# Shaping an antibody against a Jannaschia Aha1-like protein

The target is a Jannaschia protein containing an Activator of Hsp90 ATPase homologue 1/2-like C-terminal domain. The site spans a helix, adjoining strands and several loops.

Target sequence: MMQVFTVRRSRRFAQRPSRVFDAWLDPALRAQFETPEGSGMSHVTLATQEGESGEILIAPGDTEVGRMFDTIRILQPGRLAVVHGWGVFGGNPAMTMQNVFDVTPDGDGCTFTGTSQMVVLGEQPTEADVARGWDDMLDRFAGVLERTSQED

Starting antibody Fv: VH: QVQLVESGGGVVQPGRSLRLSCAASGFDLKKEDMHWVRQAPGKGLEWVAVMDSYKGETDYVDSVKGRFTISRDNSKNTLYLQMNRLRAEDTAVYYCARIYGPVNAPHIYLYFGGMDVWGQGTTVTVSS VL: DIQMTQSPSSLSASVGDRVTITCRASQGNSYYLGWYQQKPGKAPKRLIYARNNLASGVPSRFSGSGSGTEFTLTISSVQPEDFVTYYCLQSYDTPYTFGGGTKVEIK

The predicted pose of the binder on its target:
């Protein structure tokens, strides 16, 4: 059982491209949209620079079910990040992915696009699960941008 | 409140058709993987069918493939099971259930939560 | 397809006893394993998800464990309301499969 698919999601934001990109990678903000309280996830390590690796623990109800790892491969400030990731569930390799985050000018604001190219060793997660996960994370990110814009 | 309510069960003769409904409230049905599970009198639980939340893709237990069709009406927030060419062995209480994963990876929805919400069931009896 | 073998099919216990129910999967990948309780005439209720996570509102006397292909539901001290039927479910691969059920009866 192996799946290979690509999921691409875009969201328009009123903020400038550099503001949106910086917020996406800001270690002070990432927990609020990547591993929000109640999600069952937490950052063990945060990657912030090109070549750095990060780790997320997945432990709903305080019981570990898996881990997600990533490495920043390309970082072009204000425009593009390319991140290689993989996940381990129950101690077994489960998936690998390339995640691409890009921000392009769009009128007075920008369009943020997240792309996941996935190899999944099993029937889960599906393409639908990844699309839903992106939508949920972008909704949380929009909320973070709104709070931090009001504080500016 | 999150709730599922099945309806449309009844007594029918073999070879006939029946359509079950599952009305959802408290959540958006199209955003969840939705399932049918049945239980024959005095027997255990049997998974019947799924419709996924992304492209509406479906799968079925082998014994009903080609006879049953799962579908949904997003405007009514309702799931359906069209059951054709019914047989005596299809006699059961039919439940709808949602799979809900409270666990989200940053961009991946994970279904570790299993079937968290069930309806109360609707009875289908196939007899001559 | 993943087969789930649940044992025993029934057991007798007294109030306060420790009860253990086992499911064995035909393939060692059932991290998506849950336990469900069903009272007569009622819909199933989720007890345990992801092998060993207690569902909200479920008493702490219920616990799940296991690894590889073998999984257990334990009731540490059986109460009068626990004399009902229990099922495991794998939700990793379709068709999803339940164990055959275990009826816990009062001795």
């Amino acid at each position: 059982m192996m799946q290979v698919f690509t999921v691409r999601r875009s969201r328009r934001f009123a903020q400038r491209p550099s503001r949106v990109f910086d917020a996406w990678l800001d270690p002070a903000l990432r927990a609020q949209f990547e591993t929000p309280e109640g999600s069952g996830m937490s950052h063990v390590t945060l990657a912030t620079q090109e070549g750095e690796s990060g780790e997320i623990l997945i432990a709903p109800g305080d019981t570990e079910v898996g881990r997600m790892f990533d490495t920043i491969r390309i970082l072009q400030p204000g425009r593009l990040a390319v991140v290689h990731g993989w996940g381990v569930f129950g101690g077994n390799p489960a998936m690998t992915m390339q995640n691409v985050f890009d921000v392009t000018p769009d009128g007075d604001g920008c369009t943020f696009t997240g792309t996941s190219q996935m190899v999944v060793l099993g029937e889960q997660p599906t393409e639908a699960d990844v699309a839903r996960g992106w939508d949920d994370m972008l909704d949380r990110f929009a909320g973070v941008l709104e709070r931090t814009s009001q504080e500016d | 409140q999150v709730q599922l309510v099945e309806s449309g069960g009844g007594v029918v003769q073999p070879g006939r058709s029946l359509r079950l409904s599952c009305a959802a409230s408290g959540f958006d049905l199209k955003k969840e993987d939705m399932h049918w599970v049945r239980q024959a009198p005095g027997k255990g639980l049997e998974w019947v069918a799924v419709m996924d939340s992304y492209k509406g893709e479906t799968d079925y237990v082998d014994s009903v493939k080609g006879r049953f069709t799962i579908s949904r009406d997003n405007s009514k927030n309702t799931l359906y099971l069209q059951m054709n060419r019914l047989r005596a062995e299809d006699t059961a209480v039919y439940y709808c259930a949602r799979i809900y994963g409270p666990v989200n990876a940053p961009h991946i929805y994970l279904y570790f939560g299993g079937m968290d919400v069930w309806g109360q069931g609707t009875t289908v009896t196939v007899s001559s | 397809d993943i087969q789930m073998t649940q044992s025993p099919s029934s057991l007798s216990a007294s109030v306060g006893d420790r009860v253990t129910i086992t499911c064995r999967a035909s393939q060692g990948n059932s991290y998506y394993l849950g336990w469900y309780q069903q009272k007569p005439g009622k819909a199933p209720k989720r007890l345990i998800y992801a092998r060993n996570n207690l569902a909200s509102g479920v008493p702490s006397r219920f616990s799940g464990s296991g690894s590889g292909t073998e999984f257990t539901l334990t009731i540490s001290s059986v109460q009068p309301e626990d004399f009902v039927t229990y099922y495991c479910l794998q939700s990793y691969d379709t068709p999803y499969t339940f164990g055959g059920g275990t009826k816990v009866e009062i001795k």

All structures here are modelled, and all binding outcomes are computed rather than measured. Numbering runs sequentially along each chain, not by an antibody scheme. Each round mutates the parent, meaning the best design so far. The first parent has no reliably modelled binding position.

## Heavy-chain loops and the target helix

### Round 1

Problem: Determine whether heavy-chain p.Lys55Phe retains, exceeds or falls short of the parent's predicted binding.

Solution: It far exceeds it and is carried forward. A credible complex emerges, with this CDR-H2 ring against target Glu127 and Ala128. The start of the helix apparently suits a flat, nonpolar partner.

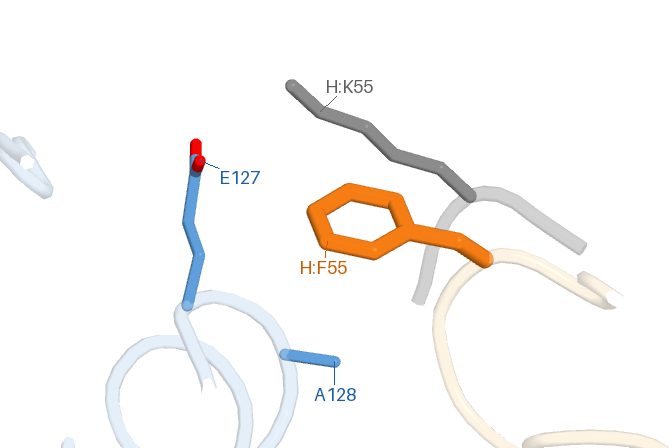
Heavy-chain p.Lys55Phe by target Glu127 and Ala128, with the old side chain gray, the new orange and target residues blue. The close-ups each come from a single predicted structure, whose polar contacts are dashed; the text goes by what most predictions agree on, which may be fewer bonds.

### Round 2

Problem: Compared with the parent, does heavy-chain p.His107Gly improve predicted binding?

Solution: No, it declines sharply. In CDR-H3, the histidine hydrogen-bonds to target Asn99 and Ser116 and rests on Trp134 and Met137. Glycine leaves no dependable pose, perhaps because it removes that anchor and loosens the loop.

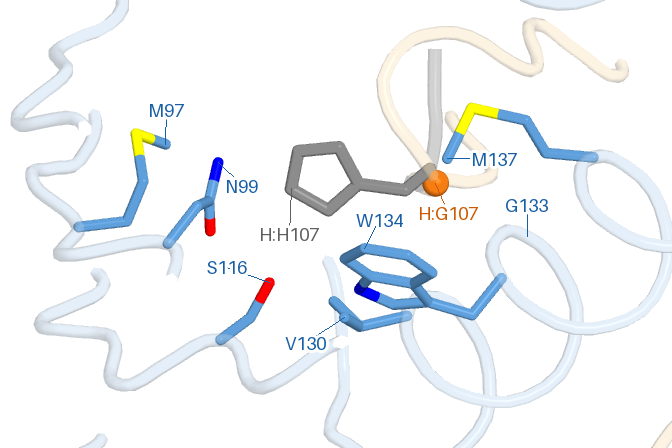
Heavy-chain p.His107Gly near target Asn99, Ser116, Trp134 and Met137.

### Round 3

Problem: Would heavy-chain p.Pro106Gly tighten or loosen the predicted grip?

Solution: Loosen it greatly, leaving the docking uncertain. Proline nestles against target Glu34, Ile56 and Met137, and its backbone bonds to target Arg140. Its ring probably supplies both packing and rigidity.

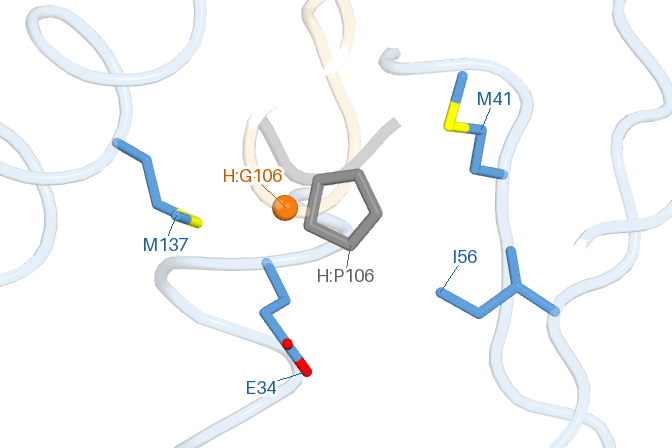
Heavy-chain p.Pro106Gly near target Glu34, Ile56 and Met137.

### Round 4

Problem: Explain whether heavy-chain p.His107Gly, p.Tyr109Ile and p.Tyr111Arg together gain or lose predicted affinity.

Solution: They gain affinity, and all three are kept. Gly107 gives up the histidine's bonds, while Ile109 preserves tyrosine's backbone bond to target Asp129. Arg111 replaces packing on that aspartate with a salt bridge, despite lying near target Arg132. The bridge may offset the lost anchor, but neither Ile109 nor Arg111 is tested alone.

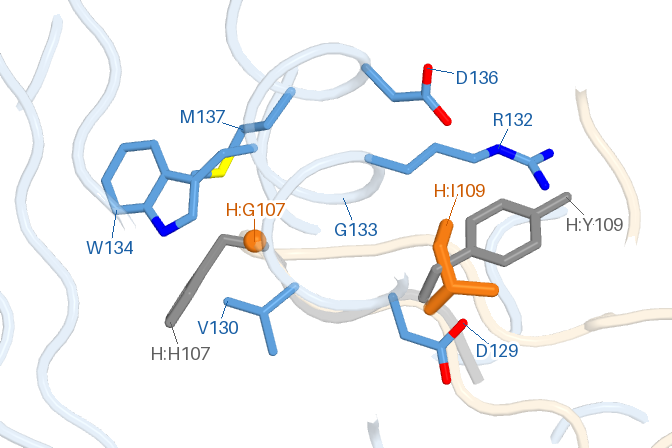
Heavy-chain p.Tyr109Ile and p.His107Gly by target Asp129, Arg132 and Trp134.

## Side chains around the helix and its preceding loop

### Round 5

Problem: If the binder carried light-chain p.Tyr32Ser, would predicted binding strengthen?

Solution: No, it would weaken markedly. The CDR-L1 tyrosine lies against target Gln124, which serine scarcely reaches. Light-chain Tyr96 also loses its bond to that glutamine, suggesting the ring steadies neighbouring contacts.

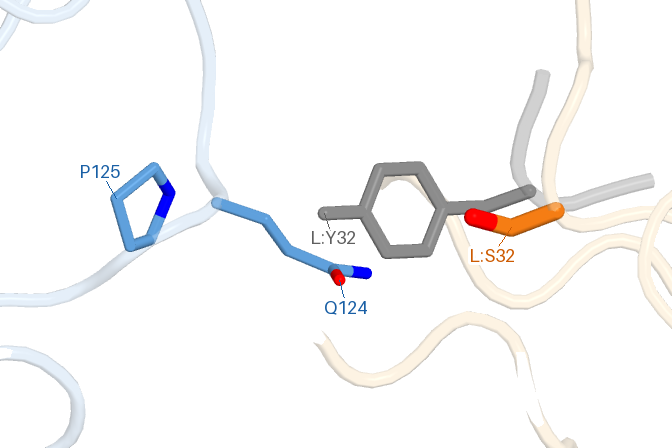
Light-chain p.Tyr32Ser beside target Gln124 and Pro125.

### Round 6

Problem: Does heavy-chain p.Gly107Asp retain, exceed or fall short of the parent's predicted binding?

Solution: It falls far short. Where glycine only grazes the helix, aspartate hydrogen-bonds to target Asn99, Ser116 and Trp134. However, heavy-chain Val103 leaves target Ile58 and Pro60. Burying a charge may cost more than the bonds repay.

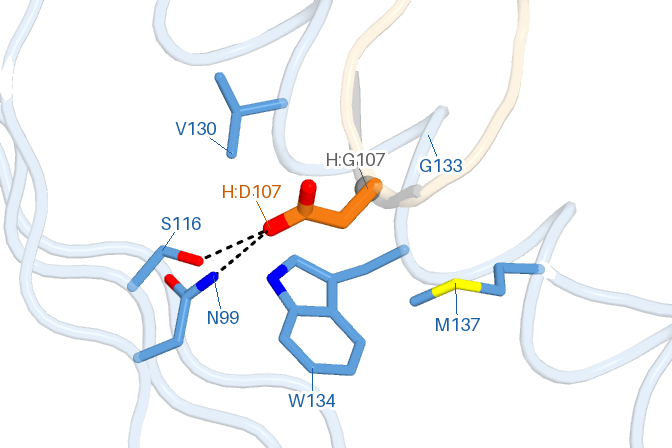
Heavy-chain p.Gly107Asp near target Asn99, Ser116 and Trp134.

### Round 7

Problem: Is predicted binding improved over the parent by heavy-chain p.Phe55His?

Solution: No, it drops steeply. Histidine fails to hold phenylalanine's contacts with target Glu127 and Ala128, and heavy-chain Tyr54 loses its bond to target Asp135. A smaller, more polar ring seems insufficient.

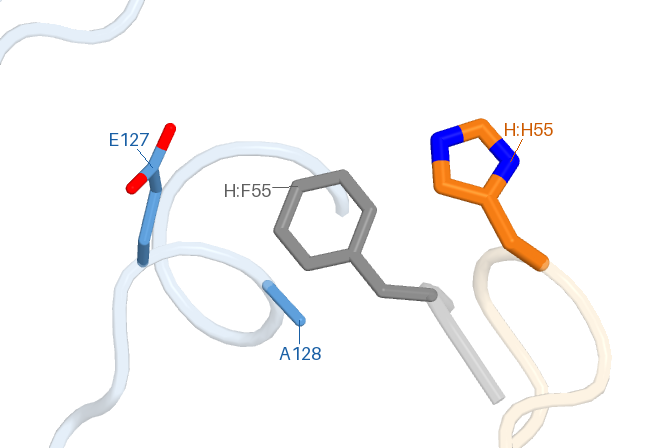
Heavy-chain p.Phe55His beside target Glu127 and Ala128.

## CDR-H3 between helix and strands

### Round 8

Problem: Would heavy-chain p.Tyr54Leu and p.Ile108Leu, with light-chain p.Arg51Gln, tighten or loosen the predicted grip?

Solution: Loosen it greatly, with no convincing complex. In the parent, Tyr54 bonds to target Arg9 and Asp135 and covers the helix, Ile108 meets target Met95 and Pro125, and Arg51 brushes target Gly90. Losing the ring is a plausible but unisolated cause.

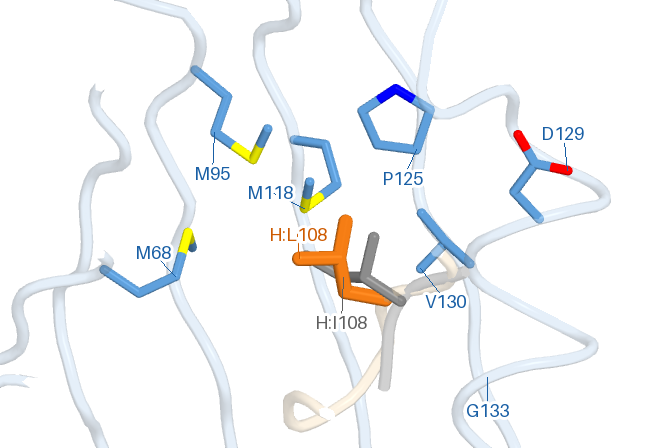
Heavy-chain p.Ile108Leu near target Met95, Pro125 and Val130.

### Round 9

Problem: Explain whether heavy-chain p.Ile108Phe, with light-chain p.Tyr31Phe and p.Tyr49Val, gains or loses predicted affinity.

Solution: It loses much affinity. Phe108 extends isoleucine's packing to target Met68, Phe89 and Val130, and Phe31 keeps target Phe89 while adding Val65. Framework Val49 drops a faint contact with target Pro60 and Gly61. Some packing slips elsewhere, but the contacts do not readily explain so large a loss.

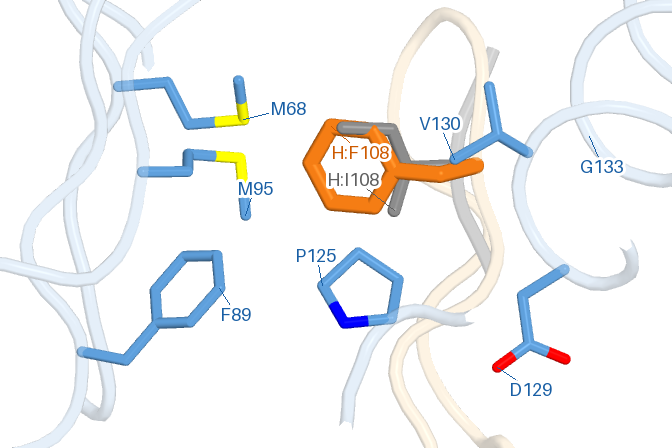
Heavy-chain p.Ile108Phe among target Met68, Phe89, Met95 and Pro125.

### Round 10

Problem: If the binder carried heavy-chain p.Asn104Phe, would predicted binding strengthen?

Solution: No, it would weaken severely. Asparagine bonds to target Asp136 and pairs backbones with target Ser39; phenylalanine instead leans on target Ile58. Heavy-chain Ala105 and Pro106 leave target Met41, suggesting the bulky ring displaces the loop.

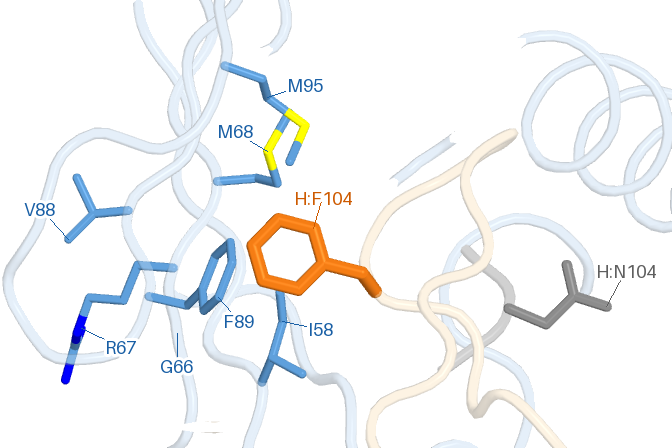
Heavy-chain p.Asn104Phe near target Ile58 and Met68, with the old binder laid onto the new pose.

### Round 11

Problem: Determine whether heavy-chain p.Tyr54Leu, p.Gly107Arg and p.Ile108Leu, with light-chain p.Tyr32Glu, retain, exceed or fall short of the parent's predicted binding.

Solution: They fall far short. Arg107 gains a salt bridge to target Glu34, and Leu108 trades target Met95 for Val130. Yet Leu54 keeps only target Arg132, and Glu32 hardly meets target Gln124. Losing two rings may outweigh the bridge, though no mutation can be singled out.

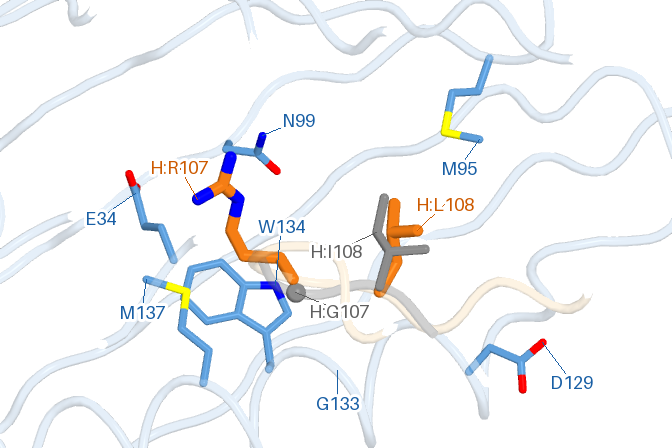
Heavy-chain p.Ile108Leu and p.Gly107Arg near target Glu34, Met95 and Trp134.

## The light-chain face and CDR-H2

### Round 12

Problem: Compared with the parent, does light-chain p.Ser91Asn improve predicted binding?

Solution: Yes, greatly, and it is carried forward. Both residues bond through their CDR-L3 backbone to target Gln124, so the benefit seems indirect. Heavy-chain Leu110 gains packing on target Ile58, and light-chain Tyr49 on target Pro60, though other contacts lapse.

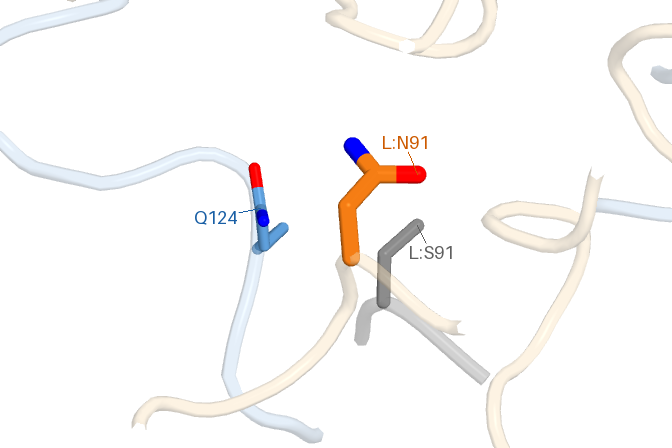
Light-chain p.Ser91Asn beside target Gln124.

### Round 13

Problem: Would heavy-chain p.Tyr54Phe and p.Asn104Gln, with light-chain p.Asn53Ile and p.Asp93Ala, tighten or loosen the predicted grip?

Solution: Tighten it, and all four are kept. Phe54 preserves tyrosine's packing without its hydrogen bonds. Gln104 still pairs with target Ser39 but switches from target Asp136 to Arg140. Ile53 exchanges a bond to target Gly61 for packing on Pro60 and Thr63. Ala93 removes a negative charge beside target Glu123, probably easing repulsion. Their separate contributions are unknown.

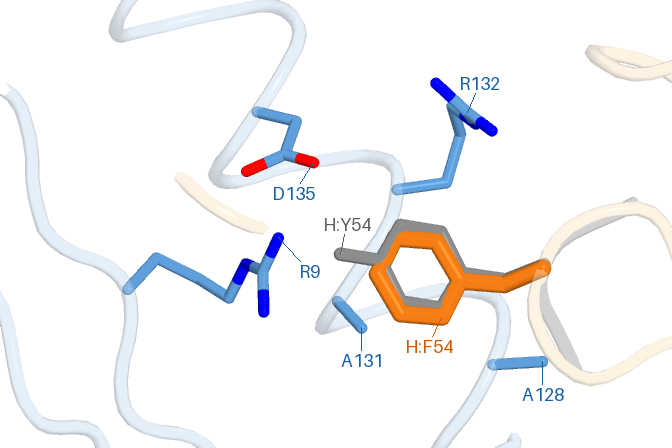
Heavy-chain p.Tyr54Phe against target Arg9, Ala128, Arg132 and Asp135.

### Round 14

Problem: Explain whether heavy-chain p.Phe55Trp, with light-chain p.Tyr31Asp, p.Tyr92Trp and p.Tyr96Val, gains or loses predicted affinity.

Solution: It loses heavily. Trp55 lets go of target Glu127, and Asp31 swaps packing on target Val65 and Phe89 for a bond to Gly90. Trp92 loses target Glu123, while Val96 cannot make tyrosine's bond to target Gln124. These losses probably add up.

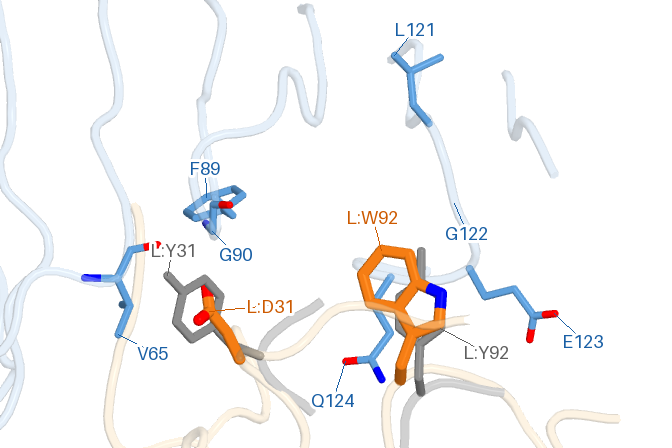
Light-chain p.Tyr92Trp and p.Tyr31Asp near target Val65, Phe89, Glu123 and Gln124.

### Round 15

Problem: If the binder carried heavy-chain p.Asp52Ile, would predicted binding strengthen?

Solution: No, it would weaken substantially. Aspartate sits against target Ala128, which isoleucine merely skims. CDR-H1 gains bonds to target Arg132, but CDR-H3 loses target Ser39 and Met41, hinting that the branched side chain shifts the binder.

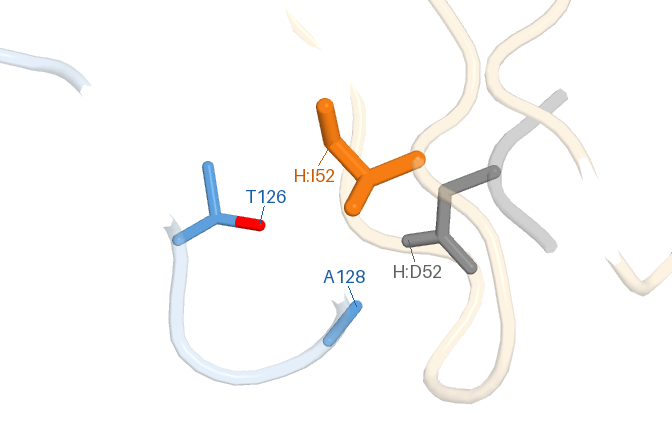
Heavy-chain p.Asp52Ile near target Thr126 and Ala128.

## The whole interface

The best design comes from round 13 and combines the mutations of rounds 1, 4, 12 and 13. It has a confidently modelled interface and far better predicted binding than the start.

Final sequence: VH: QVQLVESGGGVVQPGRSLRLSCAASGFDLKKEDMHWVRQAPGKGLEWVAVMDSFFGETDYVDSVKGRFTISRDNSKNTLYLQMNRLRAEDTAVYYCARIYGPVQAPGIILRFGGMDVWGQGTTVTVSS VL: DIQMTQSPSSLSASVGDRVTITCRASQGNSYYLGWYQQKPGKAPKRLIYARNILASGVPSRFSGSGSGTEFTLTISSVQPEDFVTYYCLQNYATPYTFGGGTKVEIK

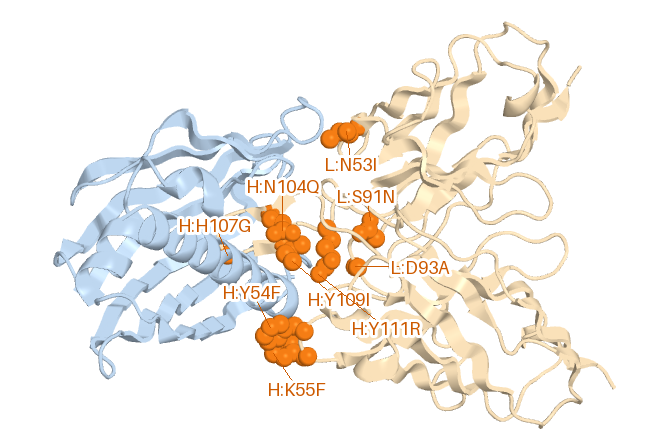
The final complex, with the target pale blue, the binder pale orange and side chains differing from the start as orange spheres.

Against the target helix, the predictions favor heavy-chain Phe55, an aromatic ring at 54 and Asp52 beside them. In CDR-H3 they favor rigid Pro106, a polar amide at 104 and isoleucine retained at 108. Gly107 is favored only in combination, here with Ile109 and Arg111, which both engage target Asp129.

On the light chain, they favor Asn91 and tyrosines at 32, 92 and 96 around target Gln124, plus Tyr31 over target Phe89. Nonpolar residues at 53 and 93 appear suitable, though tested only together with other mutations.

They disfavor stripping these rings, placing a charge at heavy-chain 107, or gaining local contacts while pulling CDR-H3 away from target Ser39, Met41 and Ile58.